# Side-chain replacements in a minibinder against a PRTase-CE domain protein

The target is a PRTase-CE domain-containing protein from Alphaproteobacteria.

Target sequence: MQIFDQRNPSLPEAVFDRLLDTSRKHTWLRRRHERLEQLLASCASNDERLLICDILDRFTYVNGDYLADCLEKIGDRIVKTWGCTNDNTVIVAMDKSRYADSSSAIAWMIKPVLANLGDWETNTIYKNLTDAINAVEDGQKIVVVDEFVGSGKTLSGRLKWISDELKEKGKSVEIYVAIVAAMEVCKQKDFSCAADFYATIWMKQAINDYCSGKCLADAIDLMLGMEGLLHPAYGNLQMKKYSLGYKKTQSAYYLENGNPPNNNFPIFWWKLMKDGTRRRPLLPRV

Starting binder sequence: MDLDDLAQIPLEGGSNLALIFFLLEYLEENPKSRDAEKNKEIRKEYYEDYQQVVPIVEEIKREKGL

Predicted complex (target, then binder):
Amino acid sequence: MQIFDQRNPSLPEAVFDRLLDTSRKHTWLRRRHERLEQLLASCASNDERLLICDILDRFTYVNGDYLADCLEKIGDRIVKTWGCTNDNTVIVAMDKSRYADSSSAIAWMIKPVLANLGDWETNTIYKNLTDAINAVEDGQKIVVVDEFVGSGKTLSGRLKWISDELKEKGKSVEIYVAIVAAMEVCKQKDFSCAADFYATIWMKQAINDYCSGKCLADAIDLMLGMEGLLHPAYGNLQMKKYSLGYKKTQSAYYLENGNPPNNNFPIFWWKLMKDGTRRRPLLPRV
Amino acid sequence: MDLDDLAQIPLEGGSNLALIFFLLEYLEENPKSRDAEKNKEIRKEYYEDYQQVVPIVEEIKREKGL
């Protein structure tokens, strides 16, 4: 039943104060206040609104300056820590699909950082894994770059695949991984194929890593309650697959001007209500 | 500030949360808000106005089909 929120126009003082404090810390919310209002109005209770404030307080927002700092750290790690040079290294975007994704953008954005650190050439920086595997020579290094790692399942599988392909081709190649932002939960996956895994930002699960026991159970029930008002399926998307974020990663992350990950809680990006009403989500994604 | 002036903020801004962001700007610019007790007092007094303004705004929106 959606109706009451249209007829209960003001927020209680506790929620008002939390939003004030959250919005002071998270200035990016100021430009999205219409979307935030719609999200808060859709809540069945003020406990749900307070949980949203908790998650927003924990949110990782990467603006342009923050991203530039991350890319410099990745460049330094590649060159200064791992000893990568144009002559001994192939750099490659994490190849997840044929379609546009942020890994290629990261590989592209690293170019000027590398240019400041050495005599790098464009023919060492690849957009797909197969080309990189074919180009790299025995005794050299591969650096896999990506924007975001959620559960780590895709990355773990791709690293094993890279390792197996190199072994089949008779190449002994050191594999490195450099990530802008990674969920700590991904550490549960096997990355032993990589000589090193570096992420500039590490993020906690926005509910599970902040409370335990009854507090945790209550927060999860509140989130599932909010998800229950969303359409269970639209297009090729099924809510049961994305509940609590893809692979239940409970991500609260956004790279400014990018496409947010489906690992974010679906309340932030799902486009359709159960009653057929369309939403303007806080963080729209394709 | 009177309620009519406050009502223009969300009507022009597109949501009642614009009232919260107006308060944030006020607090950032007002030296008295640096004192914790004054900050609480300003927020409480504003919240009372906020509670009165929001219903007015929603009625105006309803009348205009917004």

All structures and binding effects here are computed rather than measured, and only experiments could confirm them.

## 1. Y47→M and P55→V

Carrying Y47→M and P55→V, the binder is predicted to bind far worse than the starting design, our current lead. Y47, on binder helix 3, hydrogen-bonds to the backbone of target L11 and E13 and rests against P12, E13 and F16. Methionine has neither the ring nor the hydroxyl, a plausible cause of the loss. P55 has no lasting target contact, but replacing a proline could alter the helix. The variant cannot be placed reliably on the target, so its contacts are unknown.

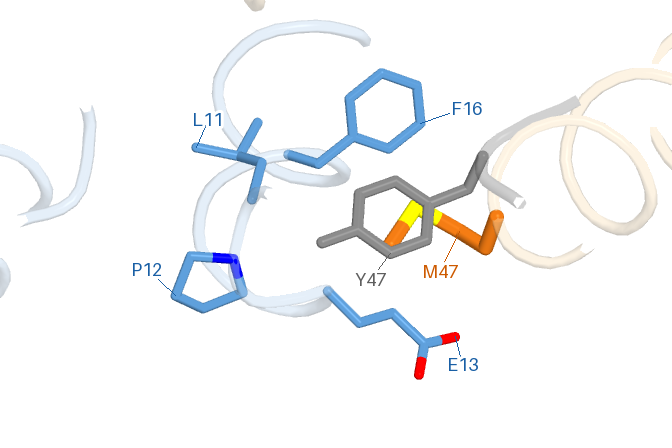
Y47→M beside target L11, P12, E13 and F16, with the old side chain gray, the new one orange and target residues blue. The close-ups each come from a single predicted structure, whose polar contacts are dashed; some don't hold up in repeat predictions, and the text doesn't count them.

## 2. N16→Y, L17→M and A36→P

This variant combines N16→Y, L17→M and A36→P, and the predicted verdict is stabilizing for binding. On binder helix 2, positions 16 and 17 both keep their backbone hydrogen bonds to target E37, and Y16 now also lies against that residue. M17 retains leucine's contacts with target H33, L36 and E37 and reaches L19 as well, perhaps because its flexible, unbranched chain fits further into this greasy patch. Position 36, on helix 3, stays off the interface.

Elsewhere, binder E25 gains a salt bridge to target R30, E28 meets target R24 and Y50 meets target L11, while I20 loses touch with target L20. No single replacement can take the credit, and all three pass into the new lead.

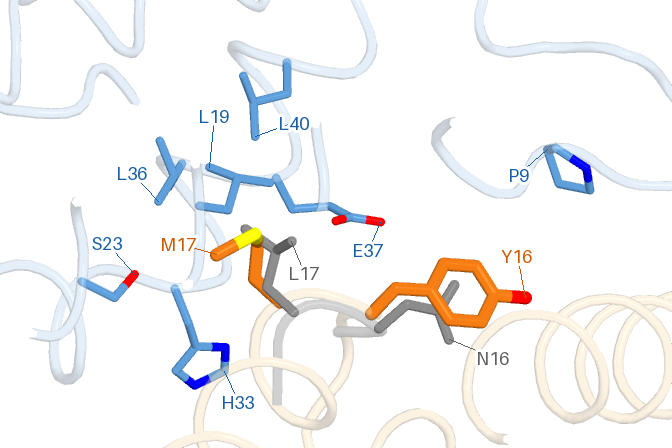
L17→M and N16→Y among target residues including L19, H33, L36 and E37.

## 3. G13→P and Q51→F

The predicted effect of G13→P and Q51→F on binding, judged against the current lead, is a large reduction. G13, on binder helix 1, only grazes target H33 and E34, and Q51, on helix 3, only grazes target N8 and S10. Such faint contacts do not explain the result, and no dependable model of the complex emerges. Proline may forbid a backbone shape that glycine allows.

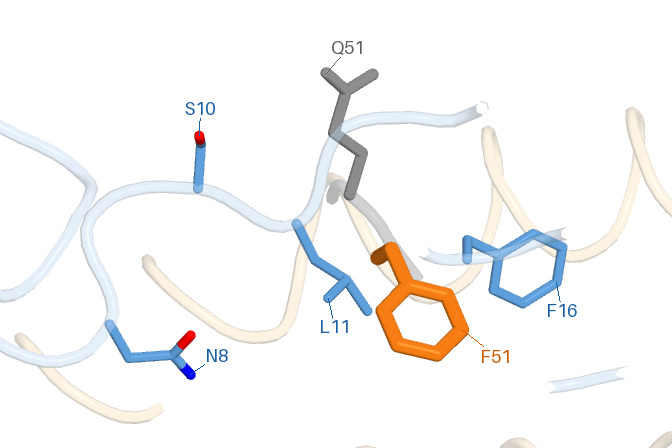
Q51→F near target N8, S10, L11 and F16.

## 4. Y16→F, F21→W and E25→M

The variant with Y16→F, F21→W and E25→M, all on binder helix 2, is predicted to bind much worse than the current lead. F16 of the binder touches target P9, L11, L19, E37 and L40 but loses the backbone hydrogen bond to E37. W21 keeps phenylalanine's contacts with target S23, L29 and R30, exchanging H33 for T27. Uncharged M25 gives up the salt bridge to target R30, and binder S15 loses its hydrogen bond to target H33. The helix seems to shift, so new nonpolar contact may come at the price of polar anchors.

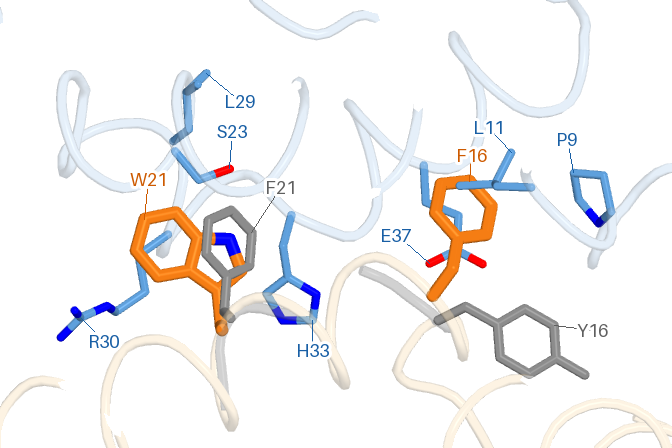
F21→W and Y16→F with target residues including P9, L11, L29, R30, H33 and E37.

## 5. R43→K, Q51→E and R62→K

With R43→K, Q51→E and R62→K on helix 3, the binder is expected to bind far worse than the current lead. R43 rests on target L20 and pairs with D21, though it lies close to the like-charged R24. K43 keeps the L20 contact and pairs with both D17 and D21, which looks favorable. Position 51 remains marginal and position 62 stays clear of the target. These local contacts do not account for the drop, although elsewhere the binder loses the E25 bridge to target R30, the I20 contact with L19 and the Y50 contact with S10.

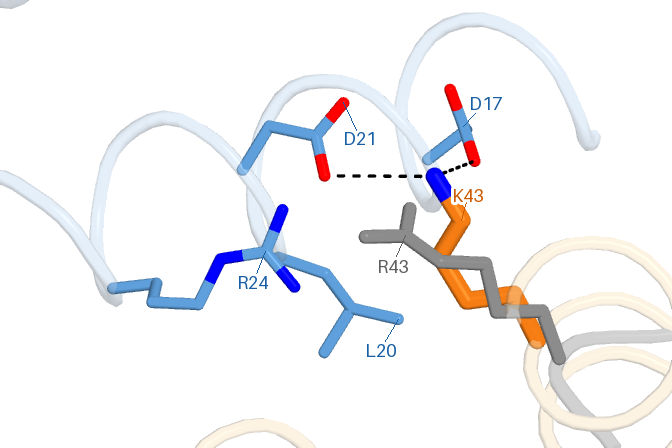
R43→K beside target D17, L20, D21 and R24.

## 6. S15→V, E28→D and R43→E

Here the replacements are S15→V, E28→D and R43→E, and the computed verdict is strongly destabilizing for binding. S15, in the binder loop before helix 2, hydrogen-bonds to target H33 and touches H33, E34 and E37. Valine, lacking a hydroxyl, makes only a backbone hydrogen bond to E37. The shorter D28, on helix 2, leaves target R24 and pairs with R30, while binder E25 loses that partner. E43 gains a salt bridge to target R24 but puts negative charge beside D17 and D21, and this repulsion probably contributes.

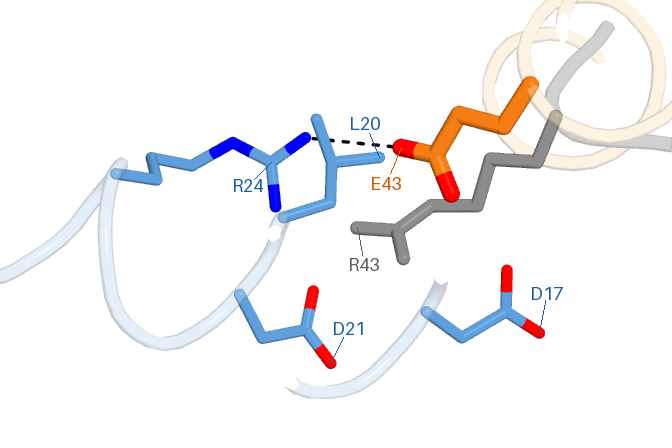
R43→E beside target D17, L20, D21 and R24.

## 7. Y16→K and A18→N

Relative to the current lead, the modelled effect of Y16→K and A18→N on binding is a steep reduction. Both sites are near the start of binder helix 2. K16 keeps the contacts with target E37, adds a salt bridge to it and touches P9. N18 lies against target H33, as alanine does, and adds a hydrogen bond. Meanwhile binder S15 loses its own bond to H33 and its packing against E34 and E37. The new polar contacts may simply displace a better arrangement.

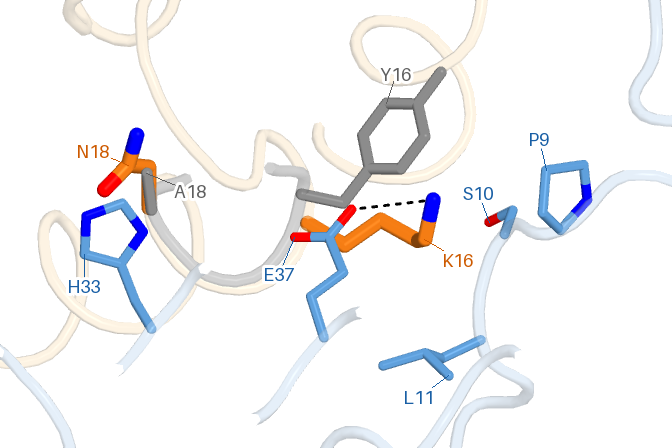
Y16→K and A18→N near target P9, S10, L11, H33 and E37.

## 8. I20→W and F21→L

Compared with the current lead, the variant with I20→W and F21→L is predicted to bind far worse. These neighbors sit in the middle of binder helix 2, I20 against target F16 and L19, and F21 against target S23, L29, R30 and H33. Neither replacement holds a lasting contact, and the bonds from binder S15 to H33 and from E25 to R30 also disappear. All four side chains are hydrophobic, so shape is the likely issue: tryptophan may be too bulky, and leucine a poor substitute for a flat ring.

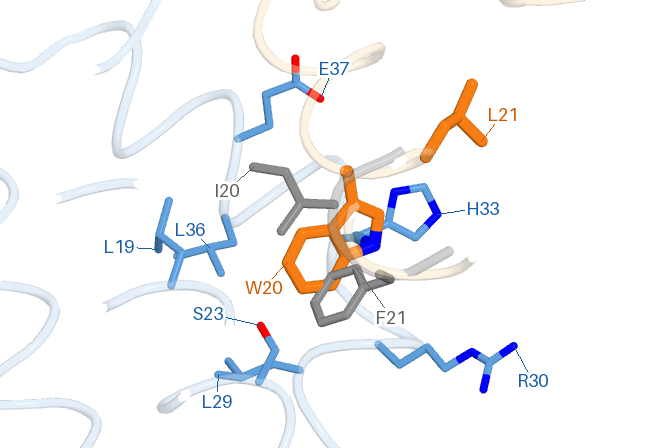
I20→W and F21→L with target residues including L19, S23, L29, R30 and H33.

## 9. K44→Y, Y50→Q and V54→G

Carrying K44→Y, Y50→Q and V54→G on helix 3, the binder is predicted to bind much worse than the current lead, with no trustworthy placement on the target. In the lead, K44 merely brushes target E13. Y50, however, covers target S10, L11 and F16 and hydrogen-bonds to the L11 backbone, while V54 sits on target P9 and S10. Glutamine and glycine remove much of that nonpolar surface, and glycine may also weaken the helix.

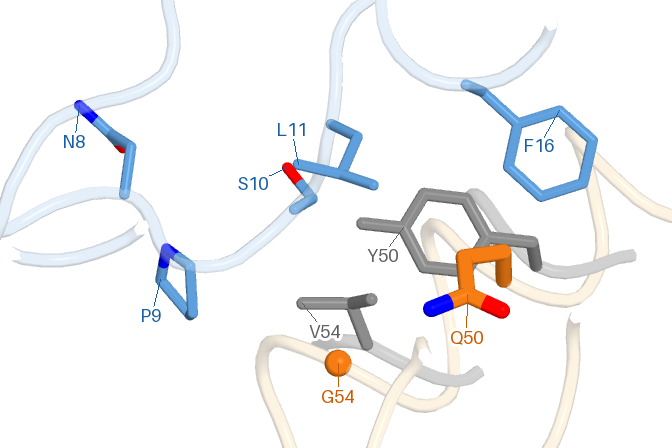
Y50→Q and V54→G near target N8, P9, S10, L11 and F16.

## 10. G13→R, S15→L and E28→R

For G13→R, S15→L and E28→R, the predicted verdict is severely destabilizing for binding. The bound arrangement is too uncertain to read, so we reason from the lead. Arginine adds bulk where binder G13 skims target H33 and E34. Leucine removes the hydroxyl from S15, the loop residue bonded to target H33. At binder position 28, arginine puts positive charge where glutamate lies against target R24. Any of these could be costly.

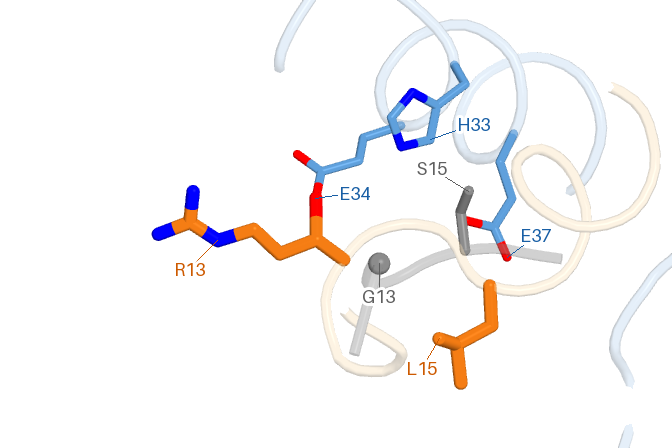
S15→L and G13→R beside target H33, E34 and E37.

## 11. E28→G and V54→A

The computed effect of E28→G and V54→A on binding is a large reduction from the current lead, and the binder's position is left unresolved. Both replacements trim side chains that touch the target: E28 on helix 2 against target R24, and V54 on helix 3 against target P9 and S10. Lost packing at two separate sites is a reasonable explanation, possibly compounded by a glycine within a helix.

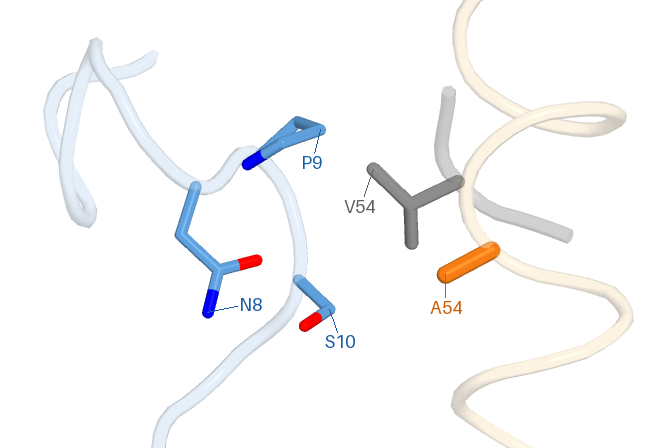
V54→A near target N8, P9 and S10.

## 12. S15→T and L24→S

The variant with S15→T and L24→S is predicted to bind better than the current lead. Threonine keeps a hydroxyl in the binder loop, preserving the hydrogen bond to target H33 and the packing against H33, E34 and E37. On binder helix 2, L24 touches target L20, S23 and R24. The smaller S24 still touches L20 and now hydrogen-bonds to the backbone of target L20 and R24.

Nearby, binder E28 gains a salt bridge to target R24. Binder R43 no longer crowds that positive charge and adds a hydrogen bond to the target D17 backbone, and Y46 meets target F16. A small polar residue may let the helices settle closer, though the two replacements are not tested separately. Both are carried forward in the new lead.

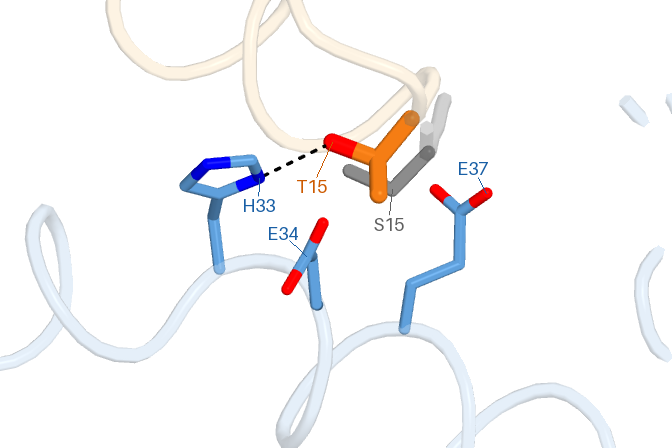
S15→T beside target H33, E34 and E37.

## 13. T15→N, Y47→W and Y50→V

With T15→N, Y47→W and Y50→V, the binder is expected to bind far worse than the current lead. In the loop, N15 keeps the hydrogen bond to target H33 but loses contact with E34. On helix 3, W47 still bonds to the target L11 backbone, yet loses the bond to E13 and the contact with P12. V50 touches target F4 and F16 but gives up S10 and L11, including the backbone hydrogen bond. Tyrosine's combination of ring and hydroxyl seems well suited to this target loop.

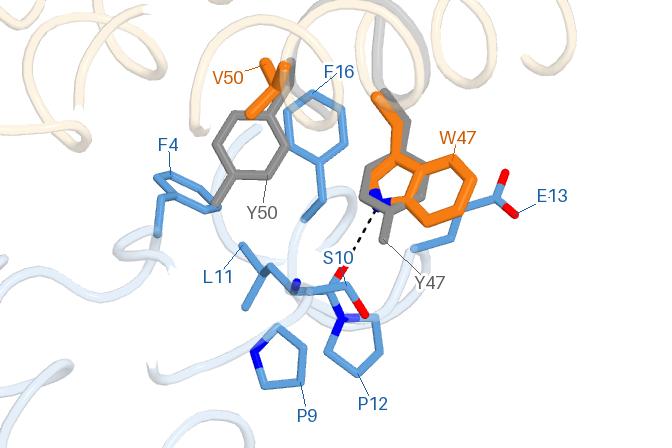
Y47→W and Y50→V with target residues including F4, S10, L11, P12, E13 and F16.

## 14. I20→V, S24→Y and E58→L

This variant introduces I20→V, S24→Y and E58→L, with a predicted verdict of strongly destabilizing for binding and no reliable bound structure. Valine shortens the binder side chain that reaches target F16 and L19. Tyrosine puts a large ring where serine fits against the backbone of target L20 and R24, and may clash. Leucine changes the helix 3 residue resting on target P9. Their separate contributions are unknown.

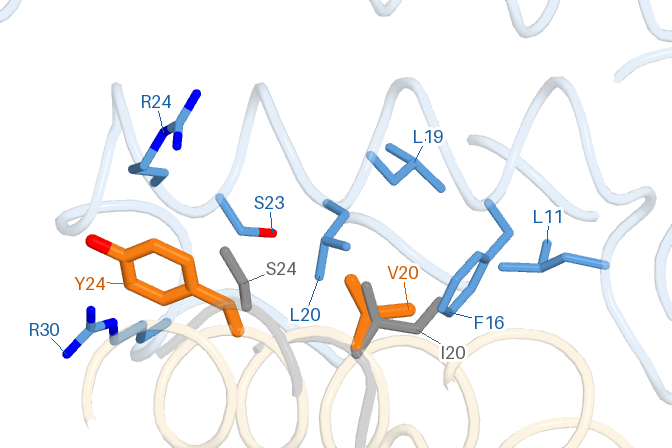
I20→V and S24→Y with target residues including F16, L19, L20, S23 and R24.

## 15. L27→A and E28→K

Judged against the current lead, the predicted effect of L27→A and E28→K on binding is a large reduction. Position 27 on binder helix 2 is peripheral, with leucine grazing target L20 and alanine grazing R24. K28 still lies against target R24, but a lysine cannot keep glutamate's salt bridge to it. The charge reversal is the more visible cause, although leucine may also support the binder's own fold.

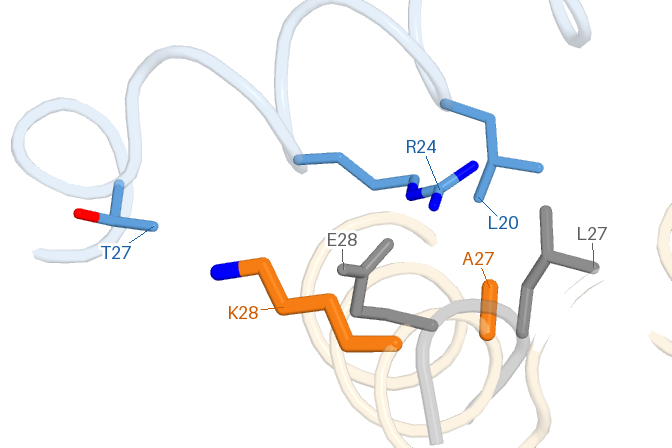
E28→K and L27→A near target L20, R24 and T27.

## The resulting design

The best design is variant 12, which carries S15→T, N16→Y, L17→M, L24→S and A36→P. Its interface is modelled with confidence, and it is predicted to bind far better than the starting design.

Final binder sequence: MDLDDLAQIPLEGGTYMALIFFLSEYLEENPKSRDPEKNKEIRKEYYEDYQQVVPIVEEIKREKGL

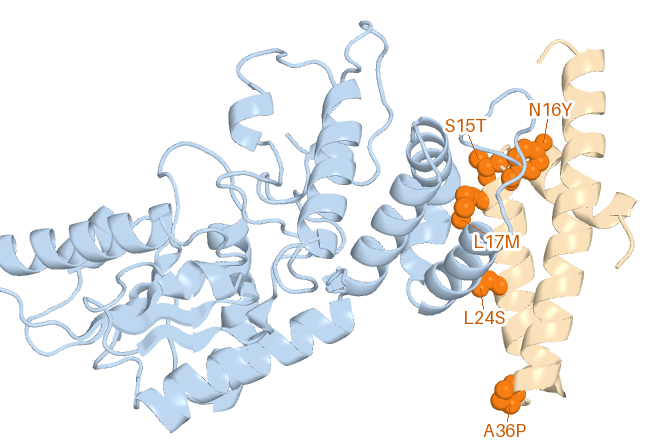
The whole final complex, with the target pale blue, the binder pale orange and side chains that differ from the start as orange spheres.

## What the target wants from a binder

Every variant changes several residues, so preferences at single positions are inferences. Around target H33 and E37, the predictions favor a small hydroxyl side chain at binder position 15, followed by Y16 and M17 with their backbone hydrogen bonds intact. They favor closely fitted hydrophobic residues along helix 2, with I20 against target F16 and L19 and F21 against target L29, R30 and H33. A small polar residue at binder position 24 suits the nearby target backbone.

The favored charges are glutamates at binder positions 25 and 28, facing target R30 and R24, and arginine at 43, facing target D17 and D21. Along the target stretch from P9 to F16, the predictions favor binder tyrosines at 47 and 50, supported by V54.

The changes to avoid, on these predictions, are charge reversals at binder positions 28 and 43, large rings at 20 and 24, loss of G13 or either tyrosine at 47 and 50, and trimming of V54. An added salt bridge or hydrogen bond is no assurance of better predicted binding when established contacts are lost elsewhere.